Interviewer: The target is purine nucleoside phosphoramidase, with this sequence: MSSVFTQIINGKLPADIVHEDDQCIVIKDIHPQAPVHLLVIPRKPLLSLAEADDSDAALLGHLMLVARRVANDAGIGHGFRLIANNGAAAGQTVDHLHFHILGGRRYGEANL

The binder is a nanobody, numbered sequentially along its chain, that starts as: QVQLVESGGGLVQAGGSLRLSCAASGRTIKDYAMGWFRQAPGKEREIVGAIWRGGSSTYYADSVRGRVTISRDYAQNTVYLQMNSLKPEDTAVYYCAASKAALPREEFTPENFDYWGQGTQVTVSS

Co-folded model of the target and the binder:
């Protein structure tokens, strides 16, 4: 069974896609936890960050640079959080690697 | 639901240039990956190039690499194909197409595009 993100990539489920390229998509989260809440999603269906290997270094680097670009485009380039939830104990609910971009609100260190 | 209309085709001498336009209506091109395909007589429809959503990321087939550029204008809801250094083998009907799927480059094939224009003829004389 493919993930919800794979179904979005294949056009089988709708999403608000704000960026796409050969390696990834970026969508708006449908349940935003901040005024700007985006998901950076690789096309490669890695289950989690823990499942990546050293051969994924270029992909992961690309995802980080895409995060920078889309944060700037969303007007939060001056301040955003980039979060990977790895595993159920850390709040991962979709078994497809994705990074949250959160911004448009003030964050302090106590909000970790 | 998006309707696509190509224009700008015609007869051009080898080495010349043409700019094709694809005017979209009904829906915004923001919602689609946009592609240009071509079909020469007796050949299958093939990808020329595509532009992904959200940025300026593009893909071009090897046969046209370095000679074509895809761009778009959101205000006019239009996609362009600039073709330079045209060769007789570029003679074909050129089609604009749109896909709702978030396709990687290896999936830029006709069956993965949902909406198509009727095409515009480009003829390159030797």

Where does it sit?

Designer: Its CDR2 and CDR3 loops meet the target's acidic Glu20, Asp21 and Asp22, along with Ile9, Asn10 and Arg43. All structures and outcomes here are computed, not measured. Each design is compared with the parent sequence, the best so far, and only improvements carry forward.

Interviewer: What does R105K do in CDR3?

Designer: Arg105 packs against the target's Asp22, forming a salt bridge and a backbone hydrogen bond. The edit is expected to enhance affinity and joins the parent sequence. Lysine keeps the charge and the same contacts, so these don't explain the gain.

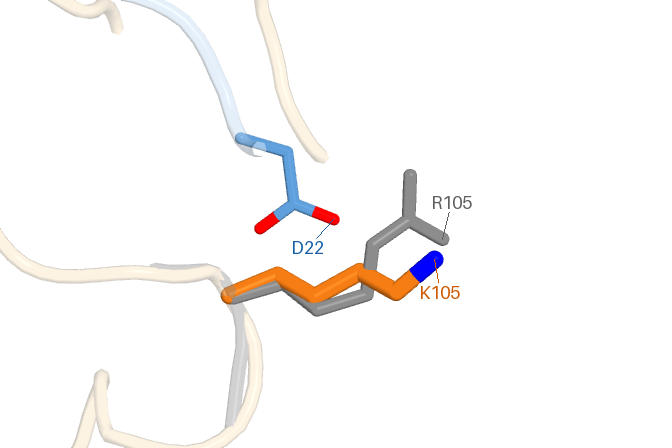
R105K beside Asp22, with the old side chain gray, the new one orange and the target blue. The close-ups each come from a single predicted structure, whose polar contacts are dashed; only those that persist from model to model count as bonds in the text.

Interviewer: And R53K with A101H?

Designer: In CDR2, Arg53 touches the target's Ile17 and holds Glu20 through a salt bridge and backbone hydrogen bonds; in CDR3, Ala101 rests on the target's Asn10. The pair is expected to reduce affinity. Lys53 bonds to Ile17's backbone but lacks the salt bridge, His101 makes only glancing contacts, and CDR3 loses backbone bonds to the target's Ile9 and Arg43. Either edit could be responsible.

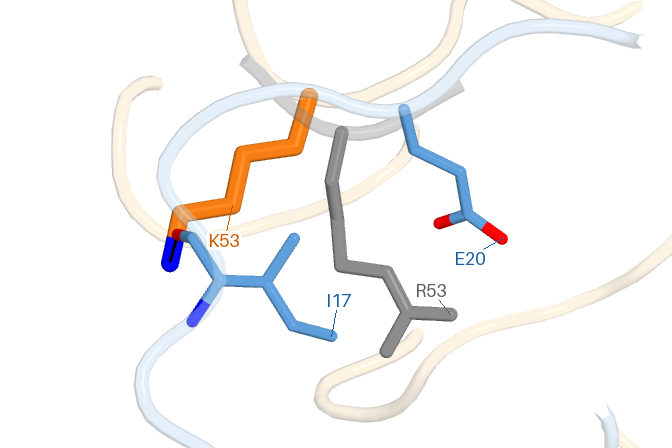
R53K with the target's Ile17 and Glu20.

Interviewer: What about A101Y alone?

Designer: It replaces the methyl against the target's Asn10 with an aromatic side chain. Expected affinity falls sharply. No reliable pose emerges, perhaps because the ring is too large there.

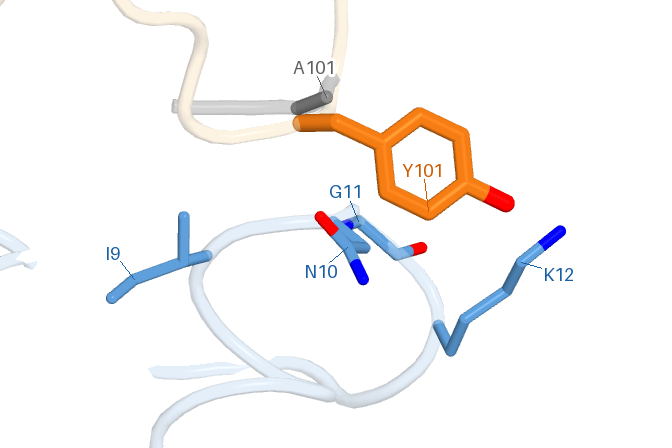
A101Y laid onto the earlier pose, near target residues Ile9 to Lys12.

Interviewer: And next door, A102W?

Designer: Ala102 nestles against the target's Ile9 and Glu20, its backbone bonding to Ile9 and Arg43. Tryptophan is expected to reduce affinity. It reaches further, to target residues including Cys24 and Ile25, but both backbone bonds go, as does the binder's Leu103 bond to Arg43. Extra packing apparently cannot replace them.

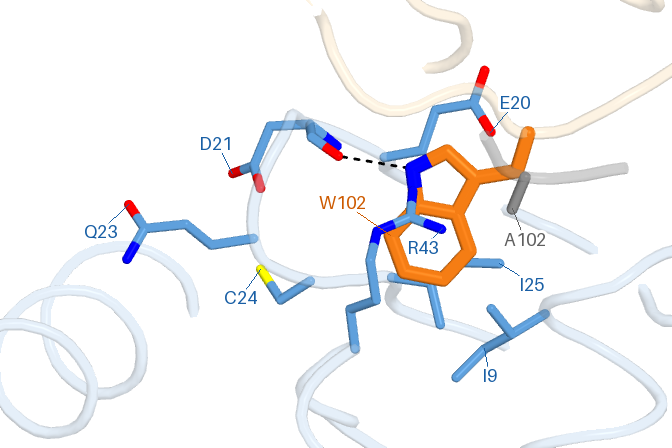
A102W among target residues including Ile9, Glu20, Ile25 and Arg43.

Interviewer: How do R53W and L103Y fare together?

Designer: Arg53 pairs with the target's Glu20, and Leu103's backbone with the target's Arg43. A large reduction in affinity is expected, with no dependable pose. Lost charge or added bulk at either position could explain it.

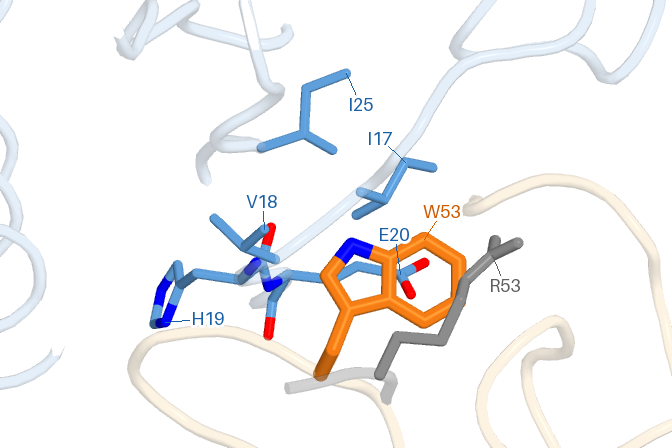
R53W laid onto the earlier pose, near the target's Ile17 and Glu20.

Interviewer: What happens with K105L?

Designer: Lys105 forms the salt bridge to the target's Asp22. Leucine is expected to reduce affinity greatly. The binder's placement becomes uncertain, plausibly because a hydrocarbon offers that carboxylate no partner.

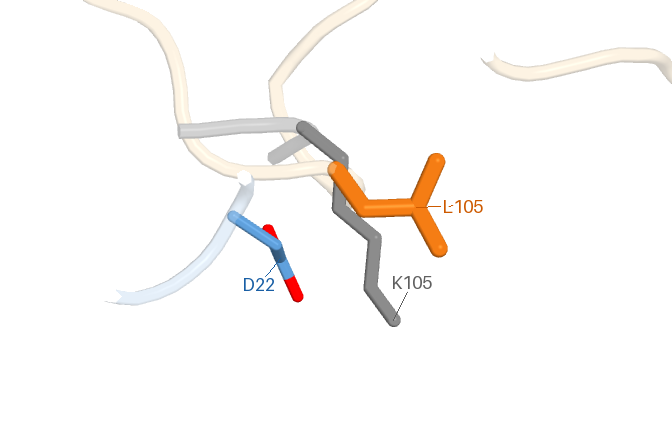
K105L beside the target's Asp22.

Interviewer: And K105E?

Designer: This reverses the charge facing the target's Asp22. Expected affinity drops steeply, and no convincing complex emerges. The two acids probably repel.

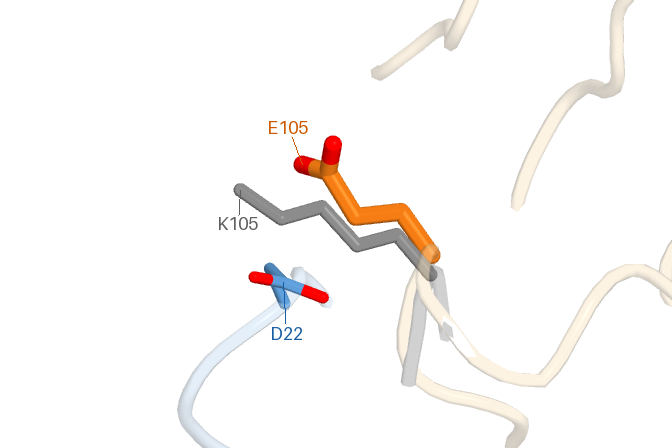
K105E beside the target's Asp22.

Interviewer: What about G54K in CDR2?

Designer: Gly54 just grazes the target's Val18 and His19. The edit is expected to reduce affinity severely. With no trustworthy pose, the reason is tentative: lysine may lack room, or the loop may need glycine's backbone freedom.

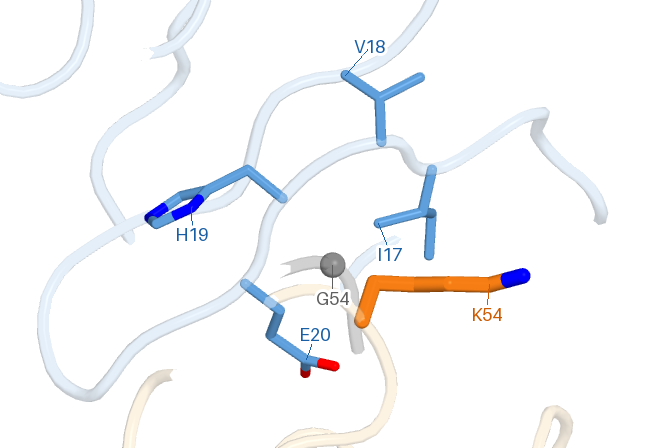
G54K near target residues Ile17 to Glu20.

Interviewer: And S57T with S99A?

Designer: Ser57 in CDR2 brushes the target's Glu20 and Asp21, while Ser99 in CDR3 has no lasting target contact. Together the edits are expected to enhance affinity, and both enter the parent sequence. Thr57 also skims the target's His19 and Arg69; Ala99 still has no steady partner. Such light contacts explain little, and neither edit can be credited alone.

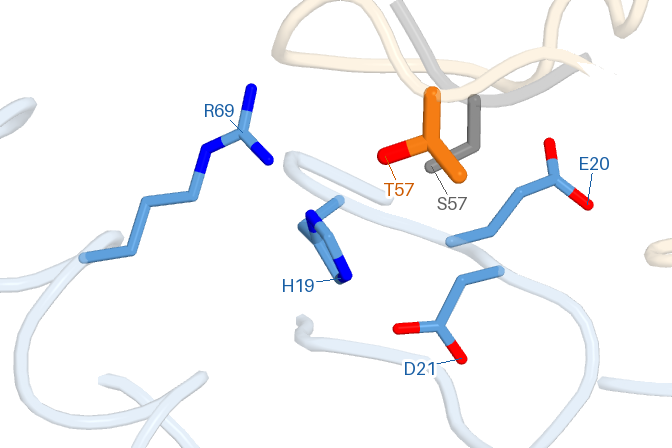
S57T with the target's His19, Glu20, Asp21 and Arg69.

Interviewer: What does A101Y do in this parent sequence?

Designer: Ala101 still lies against the target's Asn10. Tyrosine is expected to reduce affinity. It settles instead on the target's Gly11, Leu13 and Pro14, while the binder's Ala102 trades its backbone bonds with Ile9 and Arg43 for one with Gly11. The ring seems to displace the loop.

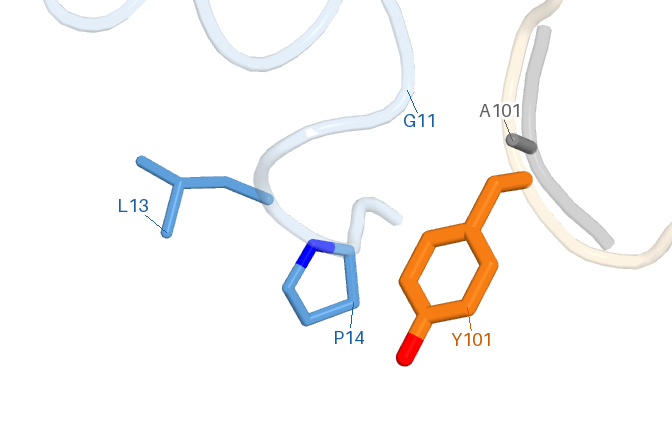
A101Y near the target's Gly11, Leu13 and Pro14, with the old binder laid onto the new pose.

Interviewer: And P104G?

Designer: Pro104 leans on the target's Arg43. A reduction in affinity is expected. Glycine hardly reaches Arg43 or Asp22, and probably loosens a loop that proline stiffens.

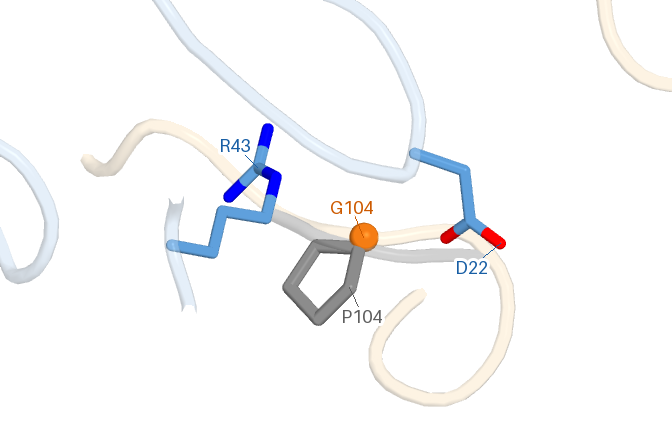
P104G with the target's Asp22 and Arg43.

Interviewer: How about A101V with K105H?

Designer: Ala101 meets the target's Asn10, and Lys105 its Asp22. This design is expected to reduce affinity substantially. Val101 touches Asn10 and Gly11, but the binder's Ala102 loses its hold on Ile9. His105 hydrogen-bonds to Asp22 without a salt bridge. Both losses may contribute.

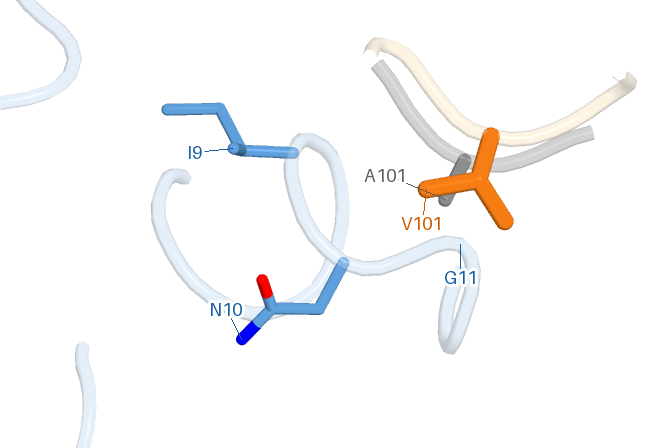
A101V with the target's Ile9, Asn10 and Gly11.

Interviewer: And K105Q alone?

Designer: Lys105 offers the target's Asp22 charge, packing and a backbone bond. Expected affinity is much lower with glutamine. The packing and backbone bond survive, which points to positive charge as the missing ingredient.

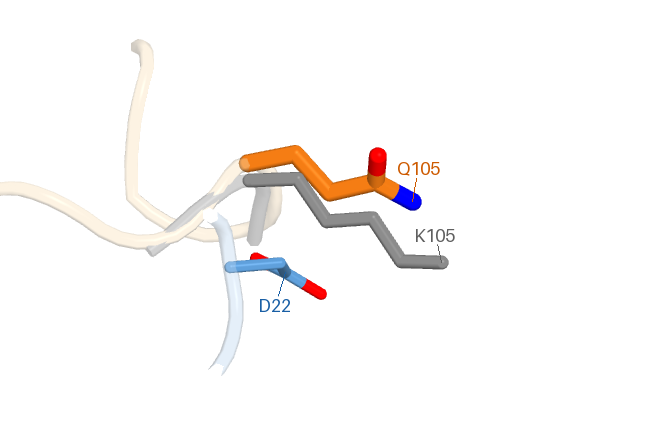
K105Q beside the target's Asp22.

Interviewer: What about S56N with L103M?

Designer: Ser56 in CDR2 lightly touches the target's Arg69, and Leu103's backbone bonds to its Arg43. The pair is expected to reduce affinity greatly. Asn56 has no persistent contact and Met103 keeps the bond, differences too modest to explain the drop.

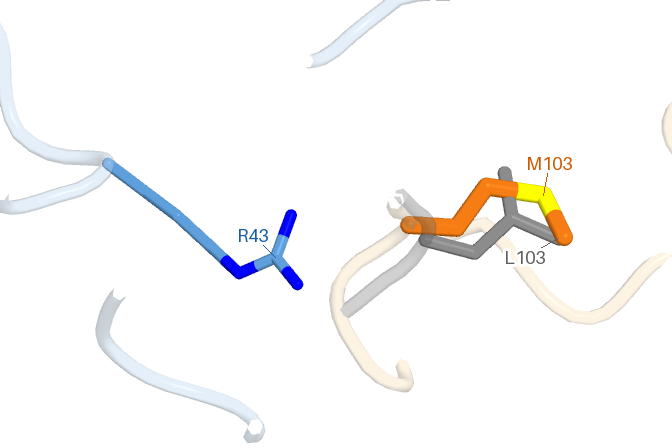
L103M beside the target's Arg43.

Interviewer: And T57Y?

Designer: Thr57 skims the target's His19, Glu20, Asp21 and Arg69. Affinity is expected to fall. Tyrosine packs against the target's His19, Asp21 and His62, so contact alone doesn't explain it; covering polar groups may carry a cost.

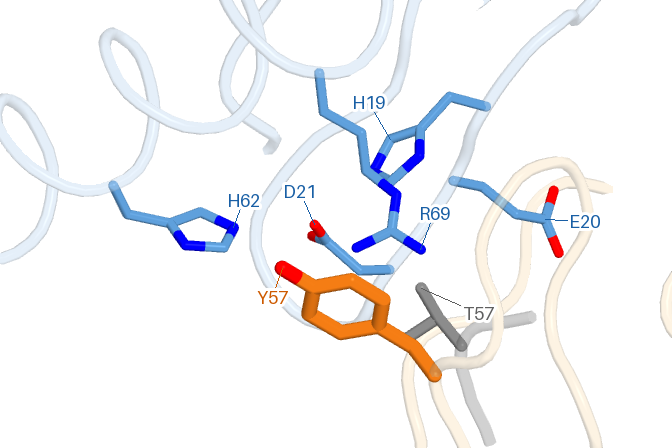
T57Y among target residues including His19, Asp21 and His62.

Interviewer: What does A102S do?

Designer: Ala102 sits against the target's Ile9 and Glu20, with backbone bonds to Ile9 and Arg43. Serine is expected to enhance affinity and joins the parent sequence. It keeps both bonds and adds hydrogen bonds to Glu20 and Arg43. A small hydroxyl seems to satisfy these charged neighbours without disturbing the loop.

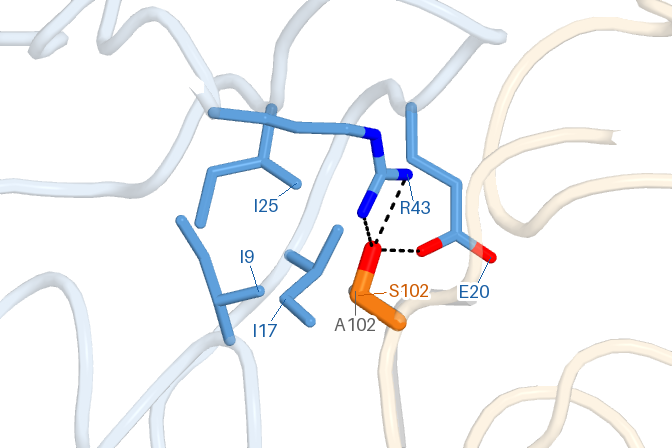
A102S among target residues including Ile9, Glu20 and Arg43.

Interviewer: And S102D with K105R?

Designer: Ser102 links the target's Glu20 and Arg43. Lys105 still touches the target's Asp22, though now without a modelled salt bridge. A steep reduction in affinity is expected, with no reliable pose. Since the starting design accommodates Arg105, the likelier cause is Asp102 repelling Glu20, although that edit isn't isolated.

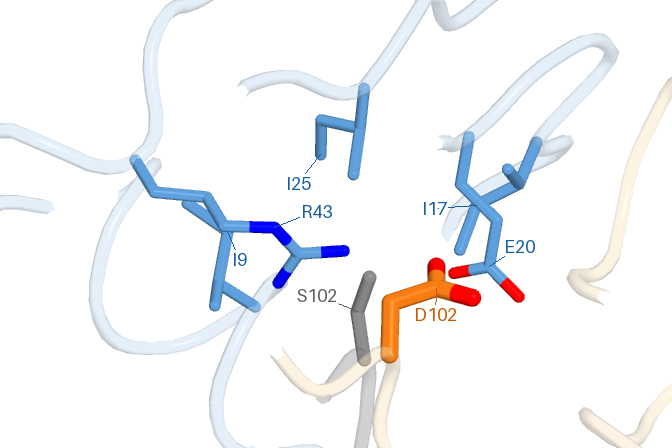
S102D laid onto the earlier pose, near the target's Ile9, Glu20 and Arg43.

Interviewer: What about S102T?

Designer: Ser102 touches the target's Ile9 and bonds to Glu20 and Arg43. Threonine is expected to reduce affinity sharply. It keeps the Ile9 and Arg43 bonds and reaches the target's Ile25, but loses the hydrogen bond to Glu20. Its extra methyl may turn the hydroxyl, which now bonds to Ile9's backbone.

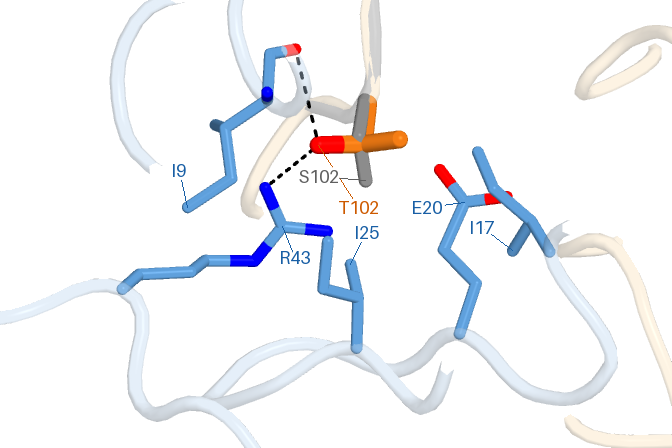
S102T among target residues including Ile9, Glu20, Ile25 and Arg43.

Interviewer: And S102E?

Designer: This replaces the hydroxyl between the target's Glu20 and Arg43 with a longer, acidic side chain. Expected affinity falls far below that of the parent sequence. The pose is unresolved, plausibly through crowding and repulsion from Glu20.

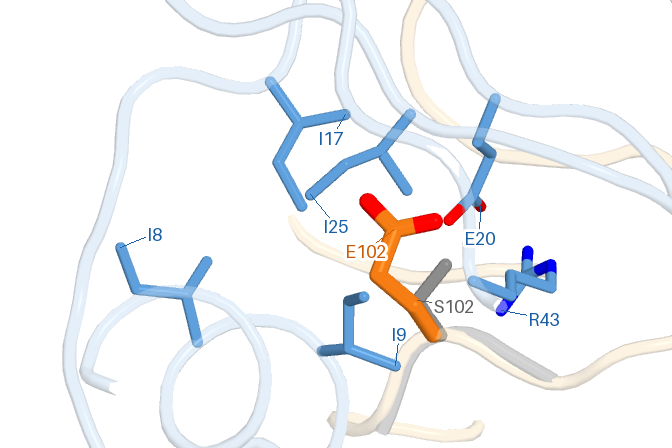
S102E laid onto the earlier pose, near the target's Ile9, Glu20 and Arg43.

Interviewer: Which design is best overall?

Designer: The one carrying S57T, S99A, A102S and R105K, which together are expected to enhance affinity greatly over the start. Its interface is confidently predicted, and its sequence is: QVQLVESGGGLVQAGGSLRLSCAASGRTIKDYAMGWFRQAPGKEREIVGAIWRGGSTTYYADSVRGRVTISRDYAQNTVYLQMNSLKPEDTAVYYCAAAKASLPKEEFTPENFDYWGQGTQVTVSS

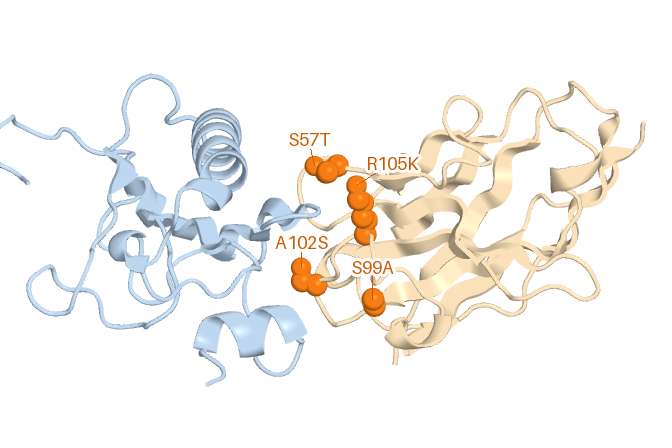
The final complex, target pale blue and binder pale orange, with side chains that differ from the start as orange spheres.

Interviewer: So what does this target want from a binder?

Designer: In CDR3, the predictions favor a positive residue at 105, preferably lysine, facing the target's Asp22, and serine at 102 between its Glu20 and Arg43. They also favor a small Ala101, a rigid Pro104 and intact backbone bonds to the target's Ile9 and Arg43.

In CDR2, the favored design keeps Trp52 against the acidic stretch, Arg53 paired with the target's Glu20, and glycine at 54. Thr57 rests on the target's Asp21, though its benefit is predicted only alongside Ala99.

The predictions argue against neutral or acidic residues at 105, acids or anything larger than serine at 102, and bulk at 54, 57 or 101, even when it touches more of the target.